Designing a minibinder against rubredoxin

The target was rubredoxin, a small iron-binding electron carrier, from an unclassified member of the Methanocorpusculaceae. Its site consisted mostly of two cysteine-bearing loops.

Target sequence: MPNNSYQYINLGTKPSKKCNNVKVYQASGQLGCMSKYKCRPCGYIYDEEVGDVPNVPPKTPFEKIPDTWECPVCGAGKESFAQIE

Starting binder, 64 residues: PTPAEIVAAAKEKHPELTDEQADAVLTEAQEIWEQPEIWAGYSDEKAAKIMRNTIENRIKKALQ

The predicted pose of the binder on its target:
Amino acid sequence: MPNNSYQYINLGTKPSKKCNNVKVYQASGQLGCMSKYKCRPCGYIYDEEVGDVPNVPPKTPFEKIPDTWECPVCGAGKESFAQIE
Amino acid sequence: PTPAEIVAAAKEKHPELTDEQADAVLTEAQEIWEQPEIWAGYSDEKAAKIMRNTIENRIKKALQ
């Protein structure tokens, strides 16, 4: 075990939540939950785990994407995306 | 252009689209079009482009 806080990982029981790197959320104060964002006009799902290759690498948080990025399906800006669970 | 006009034009491009499918796409598009929060900050031209692309994508999904 890398450290003692590792054993406190409790990502919840809901299958709709994807927190594949959040193992130490309570003990260390880390929050590494990868989320999905839905383009509200067209329904395209931006998955932070997958990114938007080649424009956005995998494992890129939505907030870190350049504000000039647009939905690959409809061309809506980031302001049209809503975080979904 | 309105969602109704865009869907009408798209039906001409996609003759395989049934009236039921077109009506479903139109209904969804109208609900989105009437949410001003989504369109805030877009020019009329950009908003129309986004709506056209949205409708085309929904048509493609309906047709598989």

One target loop supplied Arg40, Pro41 and Cys42, and the other Glu70 and Val73 to Gly77, followed by helical Glu79 and Ser80. All structures were predicted, and effects on binding were computed from them rather than measured. Each step mutated the working design, meaning the best binder so far.

1. Lysine went in place of Glu31, alanine in place of Ile50 and lysine in place of Asn53. Glu31 had no lasting contact, Ile50 lay against target Pro41 and Cys74 to Ala76, and Asn53 hydrogen-bonded to the target Cys74 backbone. The predicted effect was strongly negative. No reliable pose emerged, perhaps because alanine left a central hollow.

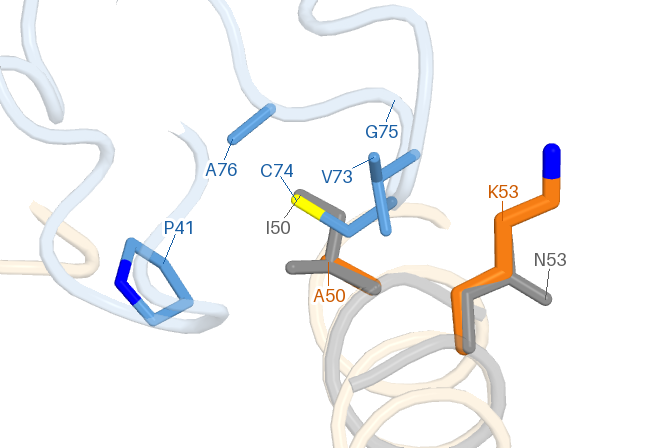
Lysine in place of Asn53 and alanine in place of Ile50, overlaid on the earlier pose near target Pro41 and Cys74, with old side chains gray, new ones orange and target residues blue. The close-ups each come from a single predicted structure, whose polar contacts are dashed; the text counts only contacts that most of the models share.

2. The binder received tyrosine in place of Gln35, phenylalanine in place of Asn53 and tyrosine in place of Arg58. Gln35 lacked a steady partner, while Asn53 and Arg58 hydrogen-bonded to the target backbone at Cys74 and Pro41, respectively. A large negative effect was predicted. The binder's placement became uncertain, possibly because the rings crowded the target loops.

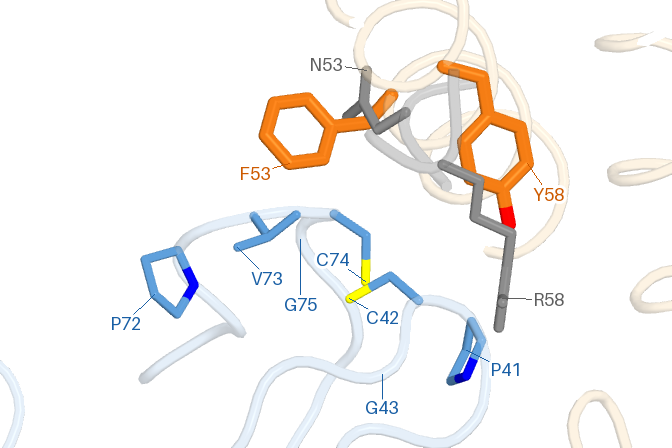
Phenylalanine in place of Asn53 and tyrosine in place of Arg58, near target Pro41 and Cys74.

3. This step put leucine in place of both Ile38 and Asn57, and serine in place of Arg58. Ile38 had touched target Arg40 and Pro41, Asn57 target Val73, and Arg58 the target Pro41 backbone. The predicted effect was about neutral, and the starting design stayed. Leu38 kept only target Arg40, Leu57 met target Cys42, and Ser58 lost contact, suggesting that Arg58's hydrogen bond was dispensable.

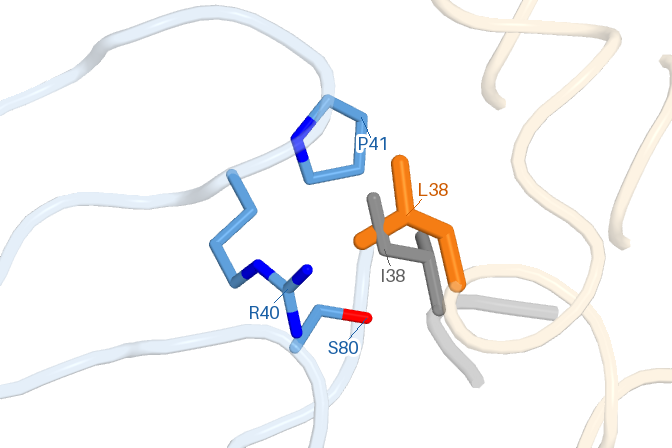
Leucine in place of Ile38, near target Arg40 and Pro41.

4. The mutations were methionine in place of Ile6, aspartate in place of Glu37 and valine in place of Thr54. Ile6 had no steady contact, Glu37 grazed target Arg40, and Thr54 rested on target Pro41 and Cys42. The predicted effect was positive, and this became the working design. Asp37 formed a salt bridge with target Arg40 and Val54 kept threonine's contacts, while Met6 made none and binder Trp39 left target Pro41. The shorter acid may have placed its charge better, and valine may have suited its nonpolar neighbours.

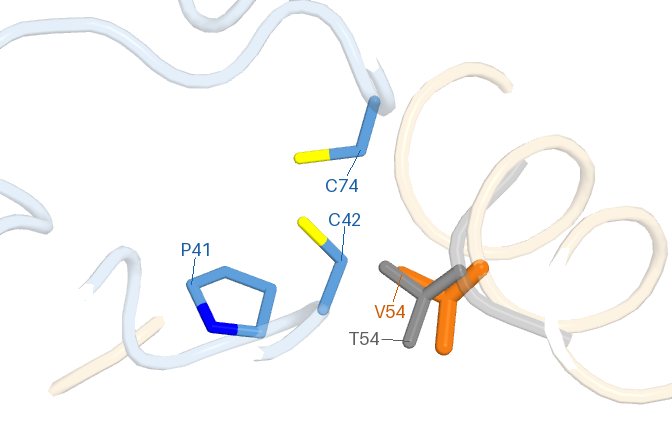
Valine in place of Thr54, near target Pro41, Cys42 and Cys74.

5. Phenylalanine went in place of both Asp37 and Arg58, and isoleucine in place of Lys46. Asp37 had paired with target Arg40, and Lys46 with target Glu70 and the Gly75 backbone, while Arg58 now only brushed target Cys42. The effect was predicted to be strongly negative. No dependable complex was found, plausibly because both salt bridges were gone.

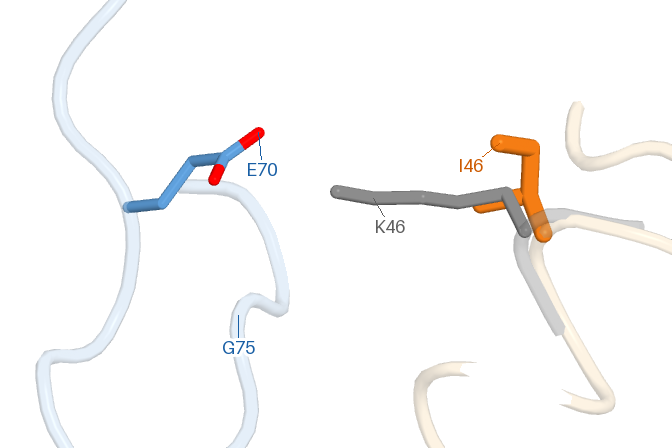
Isoleucine in place of Lys46, overlaid on the earlier pose near target Glu70 and Gly75.

6. Next came valine in place of Ile38, histidine in place of Val54 and glutamate in place of Arg58. Ile38 had covered target Arg40 and Pro41, and Val54 target Pro41 and Cys42, the latter also grazed by Arg58. The predicted effect was large and negative. The pose was unresolved; histidine may have been too bulky for valine's space.

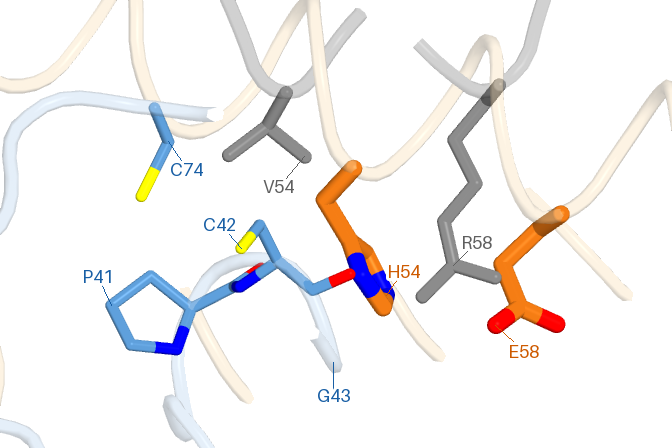
Histidine in place of Val54 and glutamate in place of Arg58, near target Pro41 and Cys42.

7. The binder took asparagine in place of Tyr42, glutamine in place of Ile50 and glutamate in place of Asn53. Tyr42 had lain on target Ala76 and Glu79, hydrogen-bonding to Ser80 and the Gly77 backbone, and the other two met around target Cys74. A strongly negative effect was predicted. No trustworthy pose remained, probably reflecting the lost ring and added polarity at the centre.

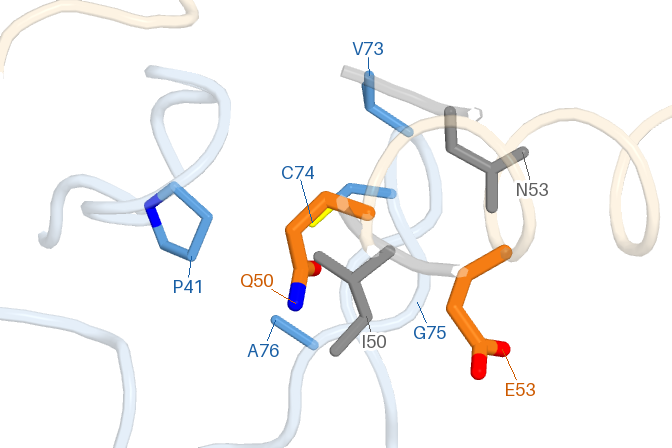
Glutamine in place of Ile50 and glutamate in place of Asn53, near target Pro41 and Cys74.

8. This variant had phenylalanine in place of Asp37, leucine in place of Tyr42 and histidine in place of Arg58. On the target, these positions had respectively bridged to Arg40, engaged the Ala76 to Ser80 stretch and skimmed Cys42. Its predicted effect was sharply negative. It could not be placed reliably, perhaps because nonpolar replacements supplied neither the salt bridge nor tyrosine's hydrogen bonds.

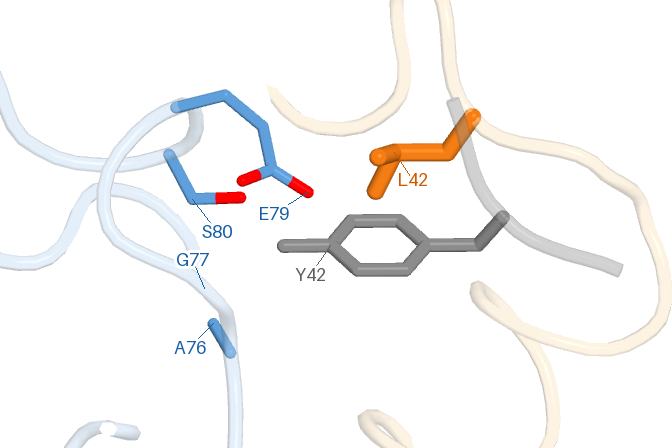
Leucine in place of Tyr42, near target Gly77 and Ser80.

9. Aspartate went in place of Tyr42, leucine in place of Ile50 and alanine in place of Arg58. Tyr42 and Ile50 had shared target Ala76, while Arg58 hardly reached target Cys42. The prediction showed a large negative effect. The pose was uncertain; aspartate lacked the ring's surface and may have been repelled by target Glu79.

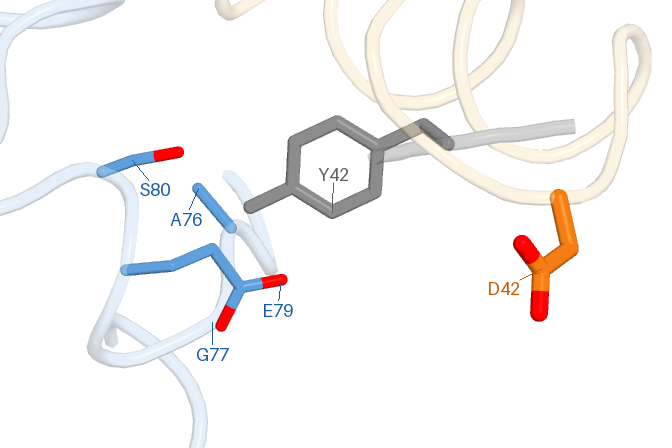
Aspartate in place of Tyr42, overlaid on the earlier pose near target Ala76 and Glu79.

10. The step introduced phenylalanine in place of Asp37 and lysine in place of both Tyr42 and Asn57. Their target partners had been Arg40, the Ala76 to Ser80 stretch and Val73, respectively. The predicted effect was heavily negative. No convincing complex appeared, suggesting that a positive charge near target Glu79 could not offset the lost ring and salt bridge.

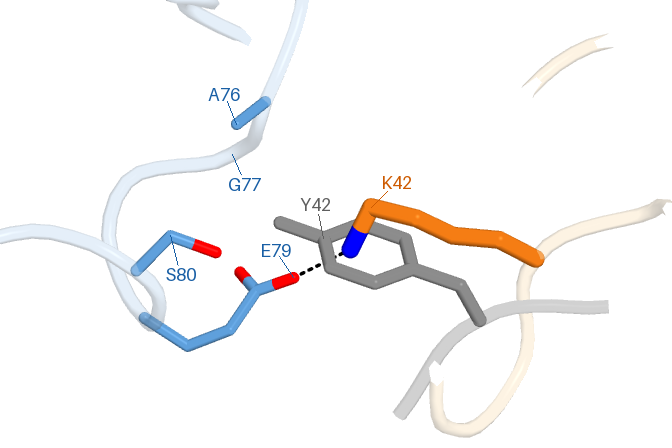
Lysine in place of Tyr42, near target Glu79 and Ser80.

11. The mutations were aspartate in place of Ile38, glutamate in place of Lys46 and valine in place of Ile50. Both isoleucines had touched target Pro41, and Lys46 had paired with target Glu70. A large negative effect was computed. There was no reliable pose, plausibly because Glu46 repelled target Glu70 while the nonpolar packing thinned.

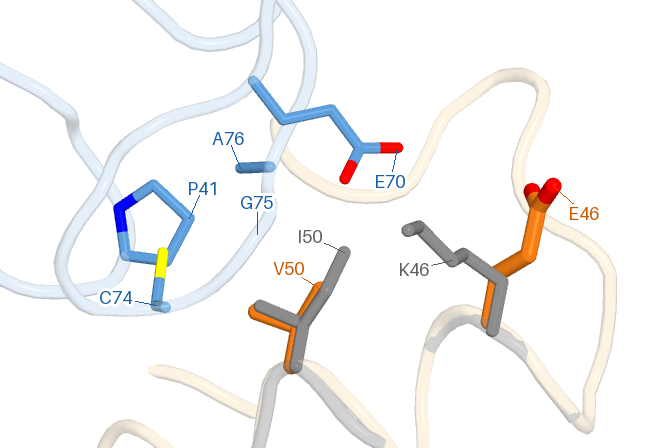
Valine in place of Ile50 and glutamate in place of Lys46, overlaid on the earlier pose near target Pro41 and Glu70.

12. Proline went in place of Gly41, arginine in place of Lys46 and glutamine in place of Lys61. Only Lys46 had steady partners, target Glu70 and the Gly75 backbone. A positive effect was predicted, and all three mutations were carried forward. Arg46 kept both interactions, the binder's new Pro41 rested on target Glu79, and Gln61 stayed free. Proline may have stiffened the binder loop, and arginine offered more hydrogen-bond donors, but neither was tested alone.

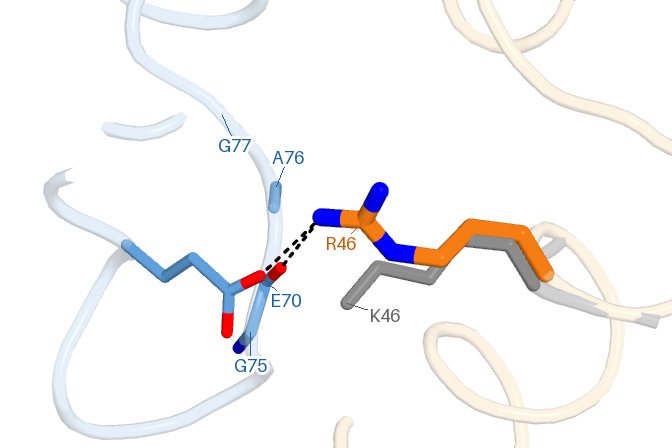
Arginine in place of Lys46, near target Glu70 and Gly75.

13. The binder received threonine in place of Tyr42, leucine in place of Ile50 and phenylalanine in place of Asn57. Together the old residues had covered target Pro41 and most of Val73 to Ser80. The predicted effect was strongly negative. Thr42 merely grazed target Ser80, Leu50 lost target Pro41 and Cys74, and Phe57 kept target Val73. These losses apparently outweighed a new backbone hydrogen bond between binder Asp37 and target Arg40, and binder Trp39's return to target Pro41.

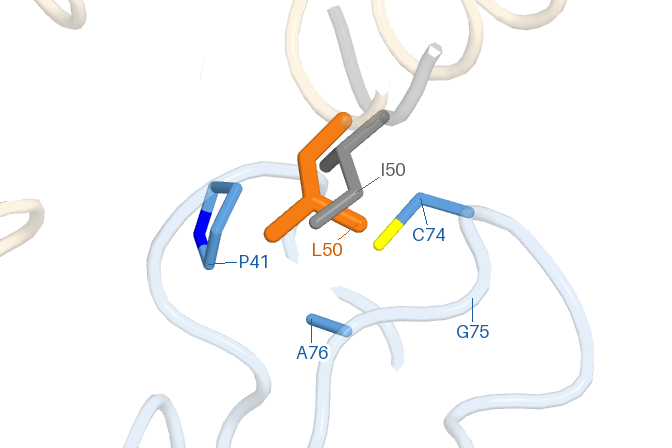
Leucine in place of Ile50, near target Pro41 and Cys74 to Ala76.

14. This step put leucine in place of binder Pro41, glutamine in place of Tyr42 and glutamate in place of Val54. The first two had leaned on target Glu79, and Val54 on target Pro41 and Cys42. The computed effect was sharply negative. Placement was unreliable, possibly because the ring was lost and a charge faced a nonpolar patch.

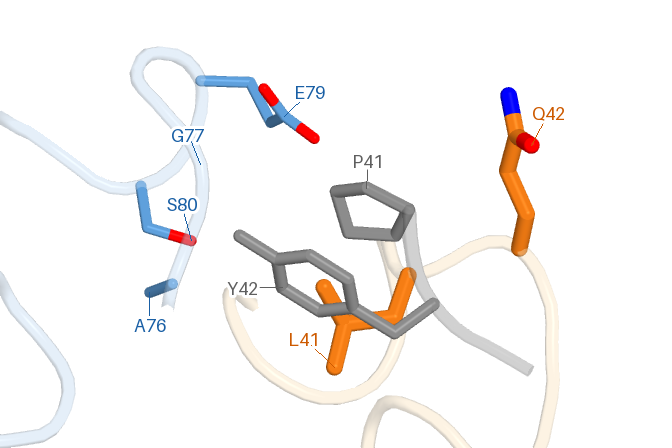
Glutamine in place of Tyr42 and leucine in place of binder Pro41, overlaid on the earlier pose near target Glu79 and Ser80.

15. Histidine went in place of Asn57, lysine in place of Arg58 and arginine in place of Lys60. Asn57 had touched target Val73, Arg58 had brushed target Pro41 and Cys42, and Lys60 had no steady partner. The predicted effect was positive, giving a new working design. His57 stayed on target Val73, Lys58 and Arg60 made no lasting contact, and binder Val54 gained target Cys74. Closer packing may have helped, though the contacts did not reveal which mutation mattered.

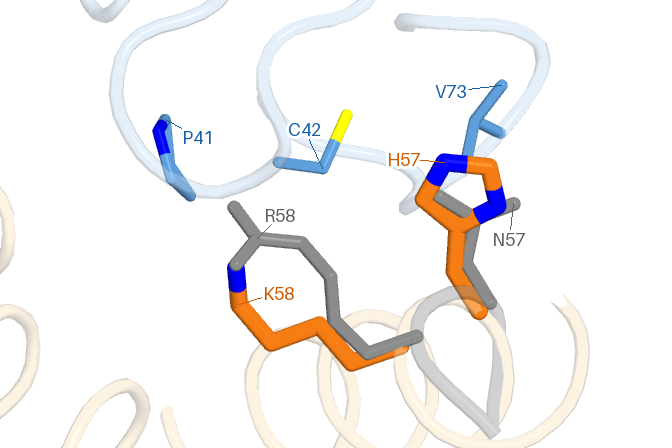
Histidine in place of Asn57 and lysine in place of Arg58, near target Pro41, Cys42 and Val73.

16. Next came isoleucine in place of Tyr42, valine in place of Ile50 and arginine in place of Asn53. The originals had contacted target Pro41 and most of Cys74 to Ser80. A large negative effect was predicted. Ile42 scarcely reached target Glu79 and Ser80, Val50 lost target Gly75, and Arg53 hydrogen-bonded to the target backbone at Pro72 and Val73 instead of Cys74. The new bonds seemingly could not make up for the losses.

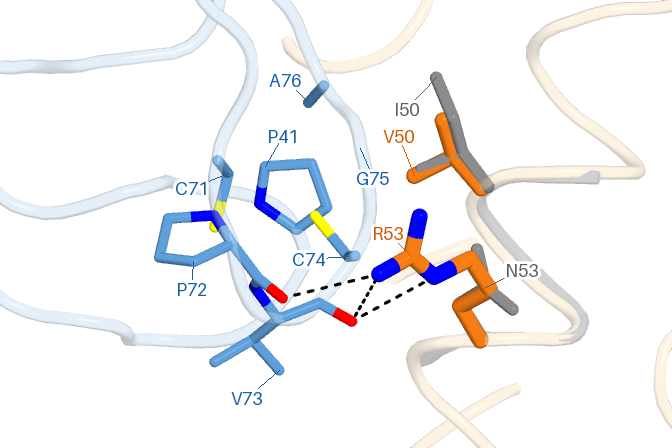
Valine in place of Ile50 and arginine in place of Asn53, near target Pro72 to Ala76.

17. The binder took glutamate in place of Asp37 and lysine in place of both its Pro41 and Asn53. Their target partners had been Arg40, Glu79 and Cys74, respectively. The predicted effect was negative. Glu37 only grazed target Arg40, as it had originally, and both lysines kept their packing, but Lys53 lost the backbone hydrogen bond. The two lost polar links probably cost more than binder Tyr42 gained by hydrogen-bonding to target Glu79.

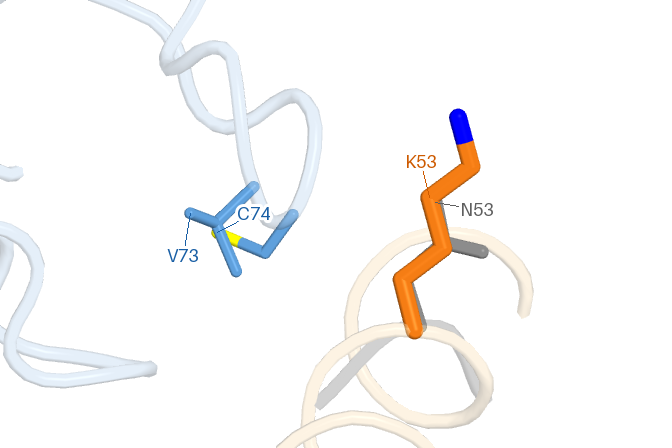
Lysine in place of Asn53, near target Val73 and Cys74.

The best design came from step 15 and carried the mutations of steps 4, 12 and 15. Its interface was modelled with confidence and predicted to be far better than the starting one.

Final binder: PTPAEMVAAAKEKHPELTDEQADAVLTEAQEIWEQPDIWAPYSDERAAKIMRNVIEHKIRQALQ

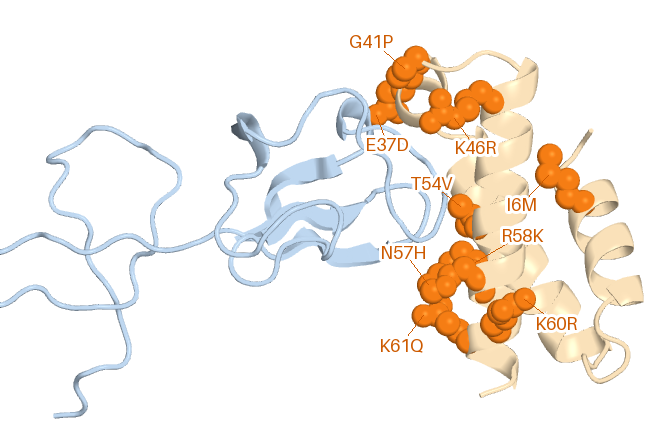
The whole final complex, with the target pale blue, the binder pale orange and side chains that differ from the start as orange spheres.

The predictions favored a compact nonpolar centre, with binder Ile32, Ile38, Ile50 and Val54 around target Pro41 and the last two also on target Cys74. Beside it they favored side chains able to bond to exposed loop backbone: Asn53 to target Cys74, and Tyr42 to target Gly77, with a further bond to target Ser80 and packing on Ala76 and Glu79. At the edges, the preferred binder had a short acid at 37 for target Arg40, a base at 46 for target Glu70, proline at 41 against target Glu79 and histidine at 57 against target Val73. Position 58 needed no steady contact.

Because mutations came in threes, single-position preferences remained inferences. Still, every variant that changed binder Tyr42, Ile50 or Asn53 fared worse. The predictions favored keeping those three, and avoiding bulk or charge at 54 and the loss of either salt bridge.